Designing a minibinder against Arabidopsis ABCG3

A binder for this site on ABC transporter G family member 3 (ABCG3) from Arabidopsis thaliana has to match two kinds of surface. The target's helices present leucines, tyrosines and a glutamate, while its loops mix greasy side chains with polar groups and backbone. The chemical problem is to cover the nonpolar parts without leaving buried polar groups short of partners.

Target sequence: IAWKDLTVTMKGKRKYSDKVVKSSNGYAFPGTMTVIMGPAKSGKSTLLRALAGRLPPSAKMYGEVFVNGSKSHMPYGSYGFVERETQLIGSLTVREFLYYSALLQLPGFLFQKRSVVEDAIQAMSLSDYANKLIGGHCYMKGLRSGERRRVSIARELVMRPHILFIDEPLYHLDSVSALLMMVTLKKLASMGCTLVFTIYQSSTEVFGLFDRICLLSNGNTLFFGETLACLQHFSNAGFPCPI

Starting minibinder, 87 residues: SPEDLTELFRKIIRLTRELWRALLLAKQGDPEEALRKIEDLEREIEELEDKIGKYSPLRAKYLREQVEKLREWIEYIRKIIEELLRE

Co-folded model of the target and the binder:
Amino acid sequence: IAWKDLTVTMKGKRKYSDKVVKSSNGYAFPGTMTVIMGPAKSGKSTLLRALAGRLPPSAKMYGEVFVNGSKSHMPYGSYGFVERETQLIGSLTVREFLYYSALLQLPGFLFQKRSVVEDAIQAMSLSDYANKLIGGHCYMKGLRSGERRRVSIARELVMRPHILFIDEPLYHLDSVSALLMMVTLKKLASMGCTLVFTIYQSSTEVFGLFDRICLLSNGNTLFFGETLACLQHFSNAGFPCPI
Amino acid sequence: SPEDLTELFRKIIRLTRELWRALLLAKQGDPEEALRKIEDLEREIEELEDKIGKYSPLRAKYLREQVEKLREWIEYIRKIIEELLRE
Repeated sequence: IAWKDLTVTMKGKRKYSDKVVKSSNGYAFPGTMTVIMGPAKSGKSTLLRALAGRLPPSAKMYGEVFVNGSKSHMPYGSYGFVERETQLIGSLTVREFLYYSALLQLPGFLFQKRSVVEDAIQAMSLSDYANKLIGGHCYMKGLRSGERRRVSIARELVMRPHILFIDEPLYHLDSVSALLMMVTLKKLASMGCTLVFTIYQSSTEVFGLFDRICLLSNGNTLFFGETLACLQHFSNAGFPCPI
Repeated sequence: SPEDLTELFRKIIRLTRELWRALLLAKQGDPEEALRKIEDLEREIEELEDKIGKYSPLRAKYLREQVEKLREWIEYIRKIIEELLRE
């Protein structure tokens, strides 16, 4: 996937449009992890949604998004999108939740849906949790935040997407859970899934796992390139990397 | 008491699992029985809402939110079962 001169405007309360993303350029190679980084209100979630074709009705996109060299919106079912906060059903086990999600979204025989669910469980390192209740509230604790986040991603994997967009995969995770998430996502990417996701900030260990970085501030792309080139770019300018 | 709220939450869990089992039953070829199970669930939810209504809004806020989510899922799954009945 690639984007060129991508601008996104949002309809204001007074009918005026605000540019949230300003002439952004970038790309993500198959089987890699491309990270959109920036502080709050940098435009990172808006850029992610623009690439996924998930902009709200109040937003307009200008510029071009290319998938495999073609100008087009991605077909439904060819990609997954994981929201920052995903509604899980705490009354179900992990396996039940993924299975019923498959029942709702996929055609075909019940046996085939079971196979897809087991693949998603393995891909997100959830085998030890498959028969546990999701929970996550004051009456039943259930899974920790890292496991819950992996379940939310596994739900999208049921569709067998080629490209997976994730809004803040590390949201509210401690450092150990965040590292496990990134290792898991890097392994998923190596199996052929193209990952594009947003991150507010990262530790040094997590930062080293990223393949490419799109650094945003106030809608402007400050840097796009490989992780090492990002460090050299800011070092050469006399500033530490803002990450 | 905290024990009473815990019992109401356990009922929400049971009803949620029964709802998804009704979807499975419909997909397995018995959408008429699945729809009857949905109707039973709706009656049980009304009873549950009455019991939750006896608590202050602050103490029962989470349970009310969970019941509202359950009602949304019931309506969604009912429509799926009704489509299967037309086949």

The binder meets the site with helices 1 and 3. Each variant makes a replacement in the current lead, the best binder design so far, and is compared with it. All structures and outcomes here come from computation, and none is measured by experiment.

Is Arg21→Met, in binder helix 1, likely to hurt the interaction with the target?

Prediction: Yes, it is expected to hurt. Arg21 only grazes target Tyr100, and the methionine cannot be placed reliably, so the contacts do not explain the loss. The starting design remains the current lead.

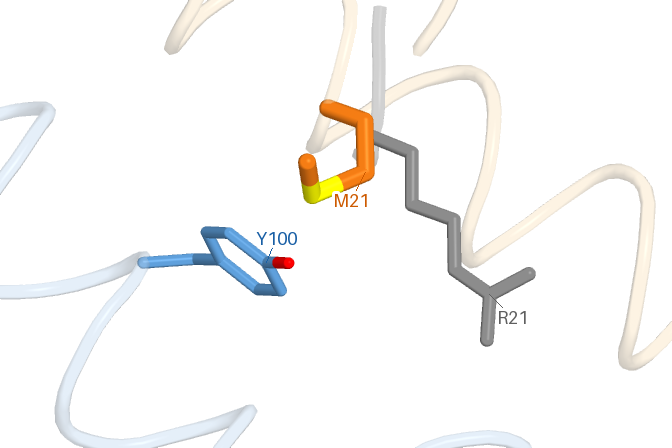
Arg21→Met beside target Tyr100, with the old side chain in gray, the new one in orange and the target in blue. Dashes in these pictures mark polar contacts in a single prediction; only those that persist from model to model count as bonds in the text.

What does Phe9→Ala, in helix 1, do to the binder's affinity?

Prediction: It raises the computed affinity. Phe9 lies against target His137, Tyr139 and Met140, whereas alanine reaches only Tyr139. The ring may crowd this loop despite its wider contact. A close approach of like charges, binder Lys27 and target Lys113, also disappears and may contribute. This variant becomes the current lead.

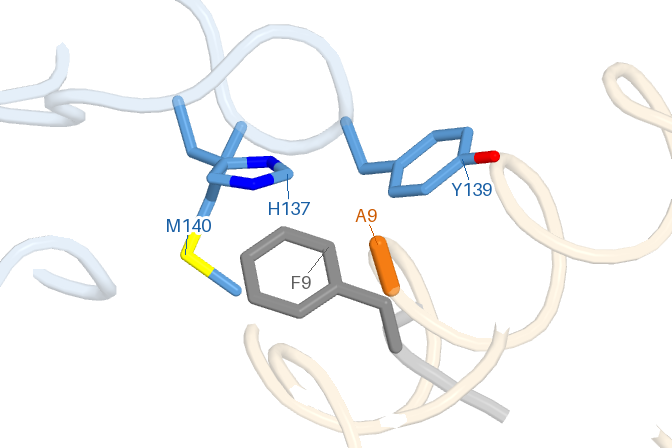
Phe9→Ala with target His137, Tyr139 and Met140.

Should Ile13→Thr, in helix 1, be considered a gain-of-binding variant?

Prediction: No, it probably loses binding in the model. Isoleucine touches target Ser91, Leu133 and Met140, and threonine keeps only the serine. Binder Tyr62 picks up target Cys138, but a smaller, more polar residue at position 13 seems a poorer partner for the greasy side chains nearby. Ile13 stays.

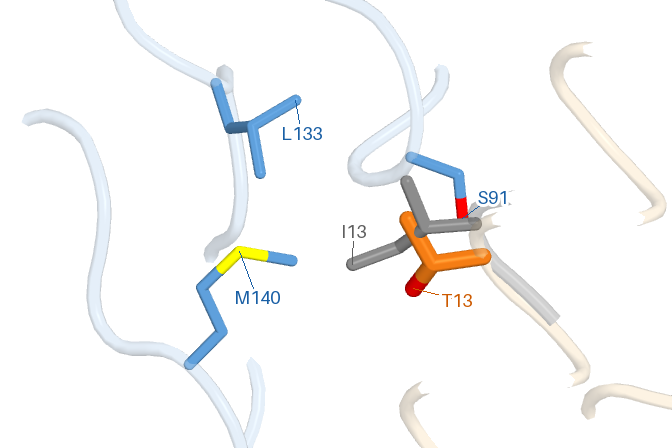
Ile13→Thr with target Ser91, Leu133 and Met140.

Would Gln66→Asp, in helix 3, be likely to harm the interaction?

Prediction: No, the modelled interaction stays about the same. Glutamine scarcely reaches target Ser91, while aspartate hydrogen-bonds to target His137, and binder Tyr62 gains contact with target Cys138. The new bond may only repay the cost of drawing a carboxylate out of water. The current lead is unchanged.

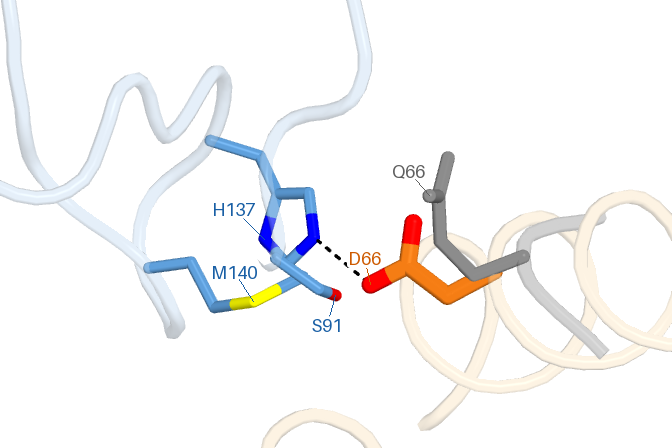
Gln66→Asp with target Ser91, His137 and Met140.

How does Ala9→Val, in helix 1, affect affinity for the target?

Prediction: Computed affinity holds steady. Valine trades alanine's contact with target Tyr139 for one with target Met140, which binder Ile13 then ceases to touch. This looks like an even exchange, suggesting that the position accepts a modest side chain more readily than a phenyl ring. Ala9 is retained.

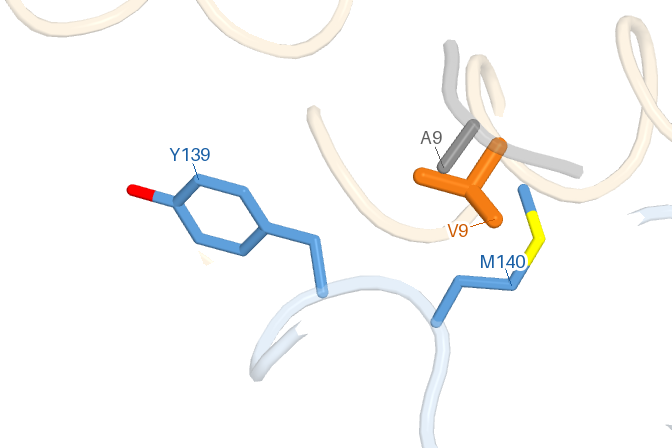
Ala9→Val with target Tyr139 and Met140.

Does Gln66→Glu, in helix 3, count as a gain-of-binding variant?

Prediction: Yes, it is predicted to gain binding. In place of a glancing touch on target Ser91, glutamate hydrogen-bonds to target His137 and rests against both that histidine and target Met140. Binder Ala9 also reaches Met140, and binder Tyr62 meets target Cys138. Aspartate offers the same charge, bond partner and Tyr62 contact without benefit, so the packing allowed by glutamate's extra methylene is the likely difference. Glu66 joins Ala9 in the current lead.

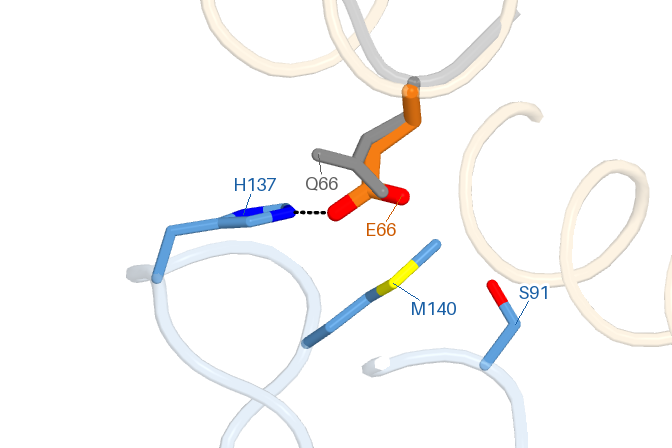
Gln66→Glu with target Ser91, His137 and Met140.

Is Ile12→Trp, in helix 1, likely to weaken the interaction?

Prediction: Yes, the predicted loss is large. In the current lead, Ile12 sits against target Met140. Tryptophan instead lies against target His137 and hydrogen-bonds to it and to target Ser91. Binder Lys27 and Arg59 gain hydrogen bonds too, but binder Ala9 loses target Tyr139 and Met140, and binder Ile13 loses target Leu133. The bulky indole appears to disrupt a nonpolar fit that the added bonds cannot replace. Ile12 stays.

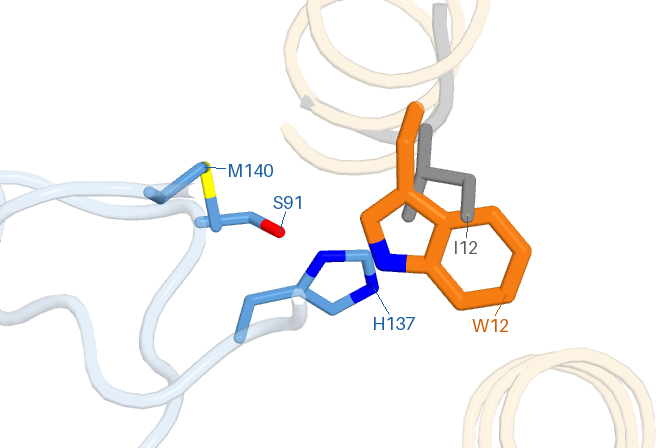
Ile12→Trp with target Ser91, His137 and Met140.

What does Thr6→Glu, early in helix 1, do to affinity?

Prediction: Nothing meaningful happens to the modelled affinity. Glutamate settles against target Tyr139, which threonine only brushes. Meanwhile binder Ala9 and Ile12 lose target Met140, and binder Ile13 loses target Leu133, perhaps cancelling any benefit. The replacement is not carried forward.

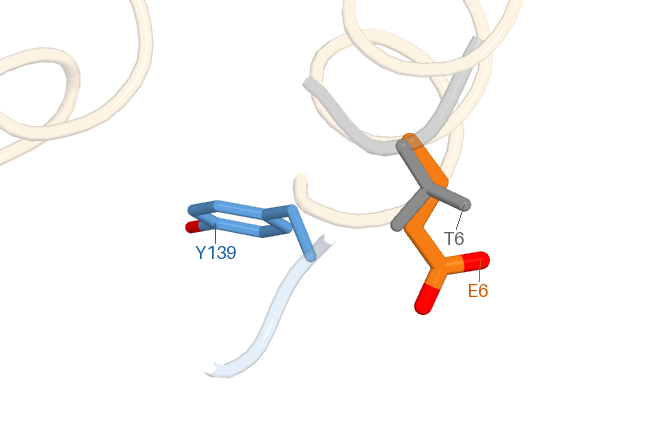
Thr6→Glu with target Tyr139.

Should Thr6→Phe be regarded as a gain-of-binding variant?

Prediction: No, the expected effect is neutral. Phenylalanine also makes fuller contact with target Tyr139, but binder Leu5 and Ala9 lose that tyrosine, and Ala9 loses target Met140. Binder Ala9 and Ile12 now meet target Cys138, and binder Ile13 meets target His137. The ring seems to redistribute packing without improving it, and the current lead stands.

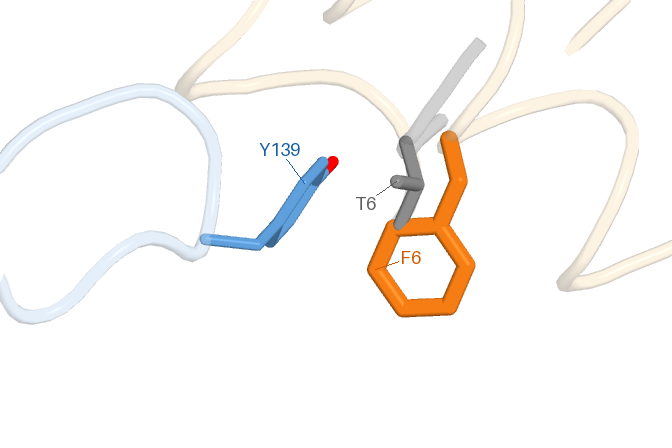
Thr6→Phe with target Tyr139.

Is the interaction likely to suffer from Ile80→Trp, in helix 3?

Prediction: Yes, predicted binding weakens. Both side chains only skim target Leu104, so the added bulk brings no new packing. Binder Lys27 comes close to the similarly charged target Lys113, and binder Ile13 loses target Leu133. These indirect changes may account for the decline. Ile80 is kept.

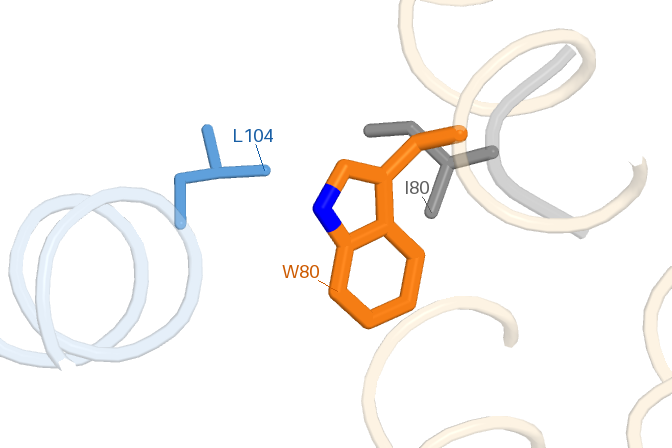
Ile80→Trp with target Leu104.

What effect does Thr6→Gln, in helix 1, have on affinity?

Prediction: It raises the predicted affinity. Where threonine hardly meets target Tyr139, glutamine lies against it and hydrogen-bonds to its backbone, with no contacts lost elsewhere. Glutamate and phenylalanine reach the same tyrosine without benefit, so the gain plausibly comes from adding the bond while leaving the neighbors undisturbed. Unlike a carboxylate, glutamine's amide can donate a hydrogen bond as well as accept one. Gln6 joins Ala9 and Glu66 in the current lead.

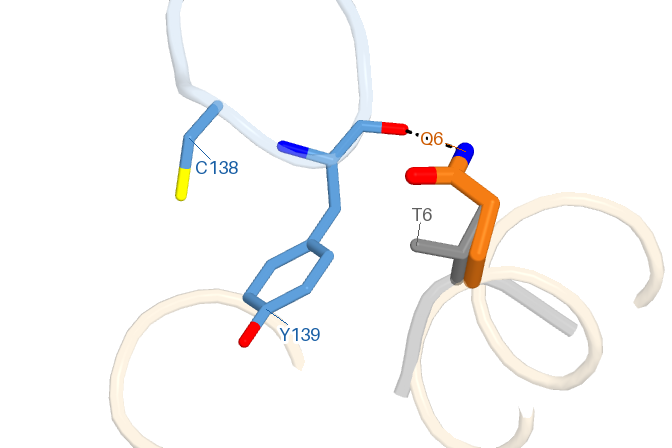
Thr6→Gln with target Cys138 and Tyr139.

Does Thr16→Tyr, in helix 1, qualify as a gain-of-binding variant?

Prediction: No, computed binding falls sharply. Tyrosine keeps threonine's contacts with target Ser91 and Leu92 and adds target Ile89. Binder Trp20, Lys27 and Arg59 also gain contacts. However, binder Gln6 loses both its bond and its packing with target Tyr139, and binder Ala9 leaves that residue too. The large ring may shift the helix away from its favored seat. Thr16 stays.

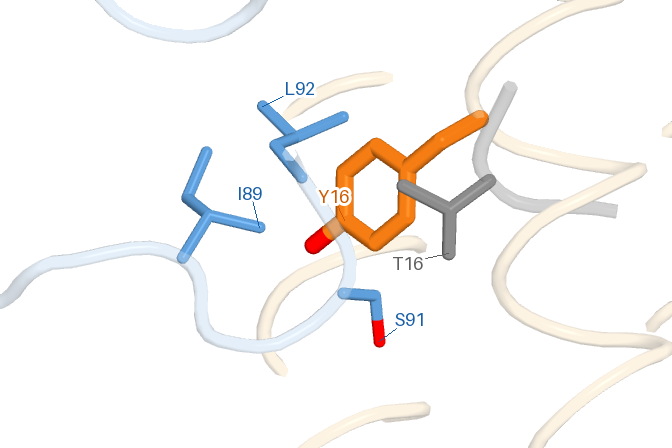
Thr16→Tyr with target Ile89, Ser91 and Leu92.

Would Ile12→Thr, in helix 1, be expected to hurt the interaction?

Prediction: Yes, the modelled interaction is far weaker. Threonine still touches target Met140, but binder Gln6 loses its bond and packing with target Tyr139, and binder Leu24 loses target Leu103. Since both tryptophan and threonine fare badly here, isoleucine's size and nonpolar character may help position the whole helix. Ile12 is retained.

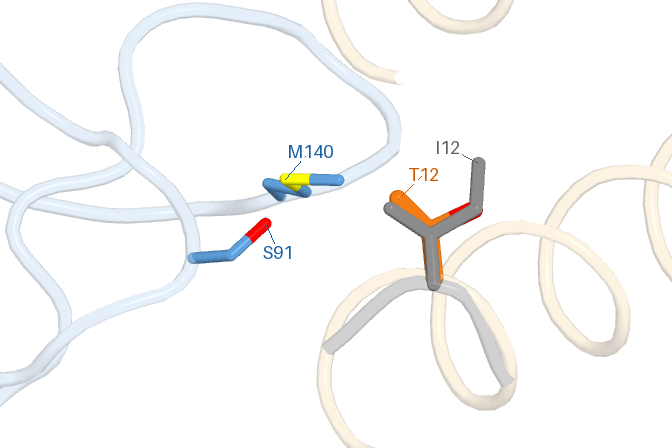
Ile12→Thr with target Ser91 and Met140.

What does Trp20→Met, in helix 1, do to the binder's affinity?

Prediction: It greatly lowers the predicted affinity. Tryptophan spans target Ile89, Leu92, Tyr100 and Leu104, while methionine holds only Leu92 and Tyr100. Binder Ile13, Arg17 and Tyr62 also lose some packing, although binder Lys69 gains target Gln87. A slim, flexible chain apparently cannot cover this hydrophobic patch as the broad indole does. Trp20 stays.

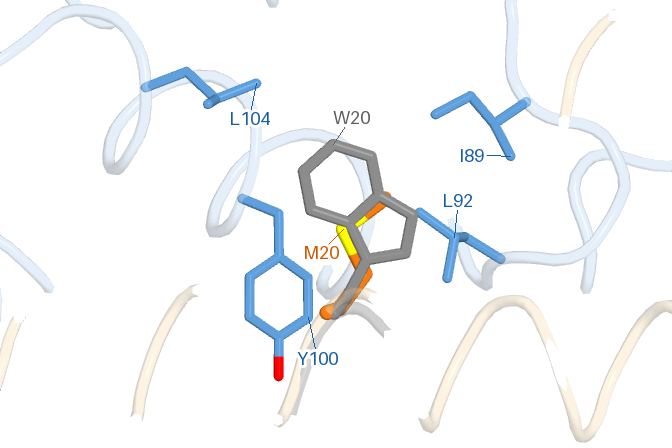
Trp20→Met with target Ile89, Leu92, Tyr100 and Leu104.

The best design overall carries Thr6→Gln/Phe9→Ala/Gln66→Glu. It is predicted to bind far better than the start, and its interface is modelled with confidence.

Final sequence: SPEDLQELARKIIRLTRELWRALLLAKQGDPEEALRKIEDLEREIEELEDKIGKYSPLRAKYLREEVEKLREWIEYIRKIIEELLRE

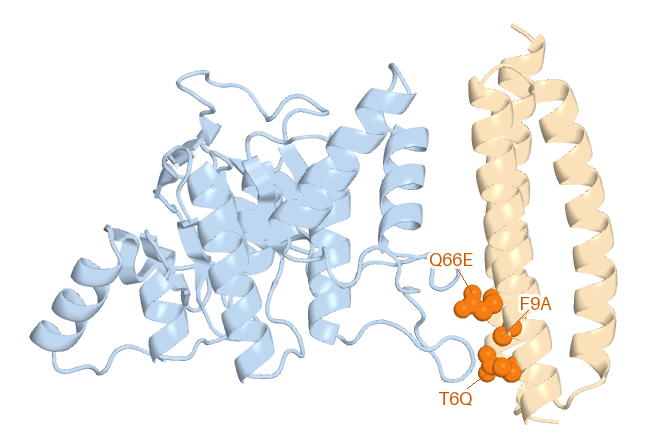
The final complex, with the target in pale blue, the binder in pale orange and the side chains that differ from the start as orange spheres.

The predictions favor a binder with a broad aromatic side chain at position 20, covering target Ile89, Leu92, Tyr100 and Leu104. They favor isoleucine at position 12 against target Met140, probably isoleucine at 13 as well, and a compact residue such as threonine at 16. Binder Leu23, Leu24, Trp73 and Tyr76 extend the cover over the target's helical leucines, and binder Arg17 forms a salt bridge with target Glu96, though no variant tests these positions.

Along the target loop from His137 to Met140, the predictions favor a small residue at binder position 9 and polar side chains that both pack and hydrogen-bond: glutamine at 6 and glutamate at 66. They disfavor large rings at binder positions 9, 12, 16 and 80, threonine at 12 and probably 13, and methionine at 20 or 21. Above all, they argue against adding contacts at the expense of the fit along this loop.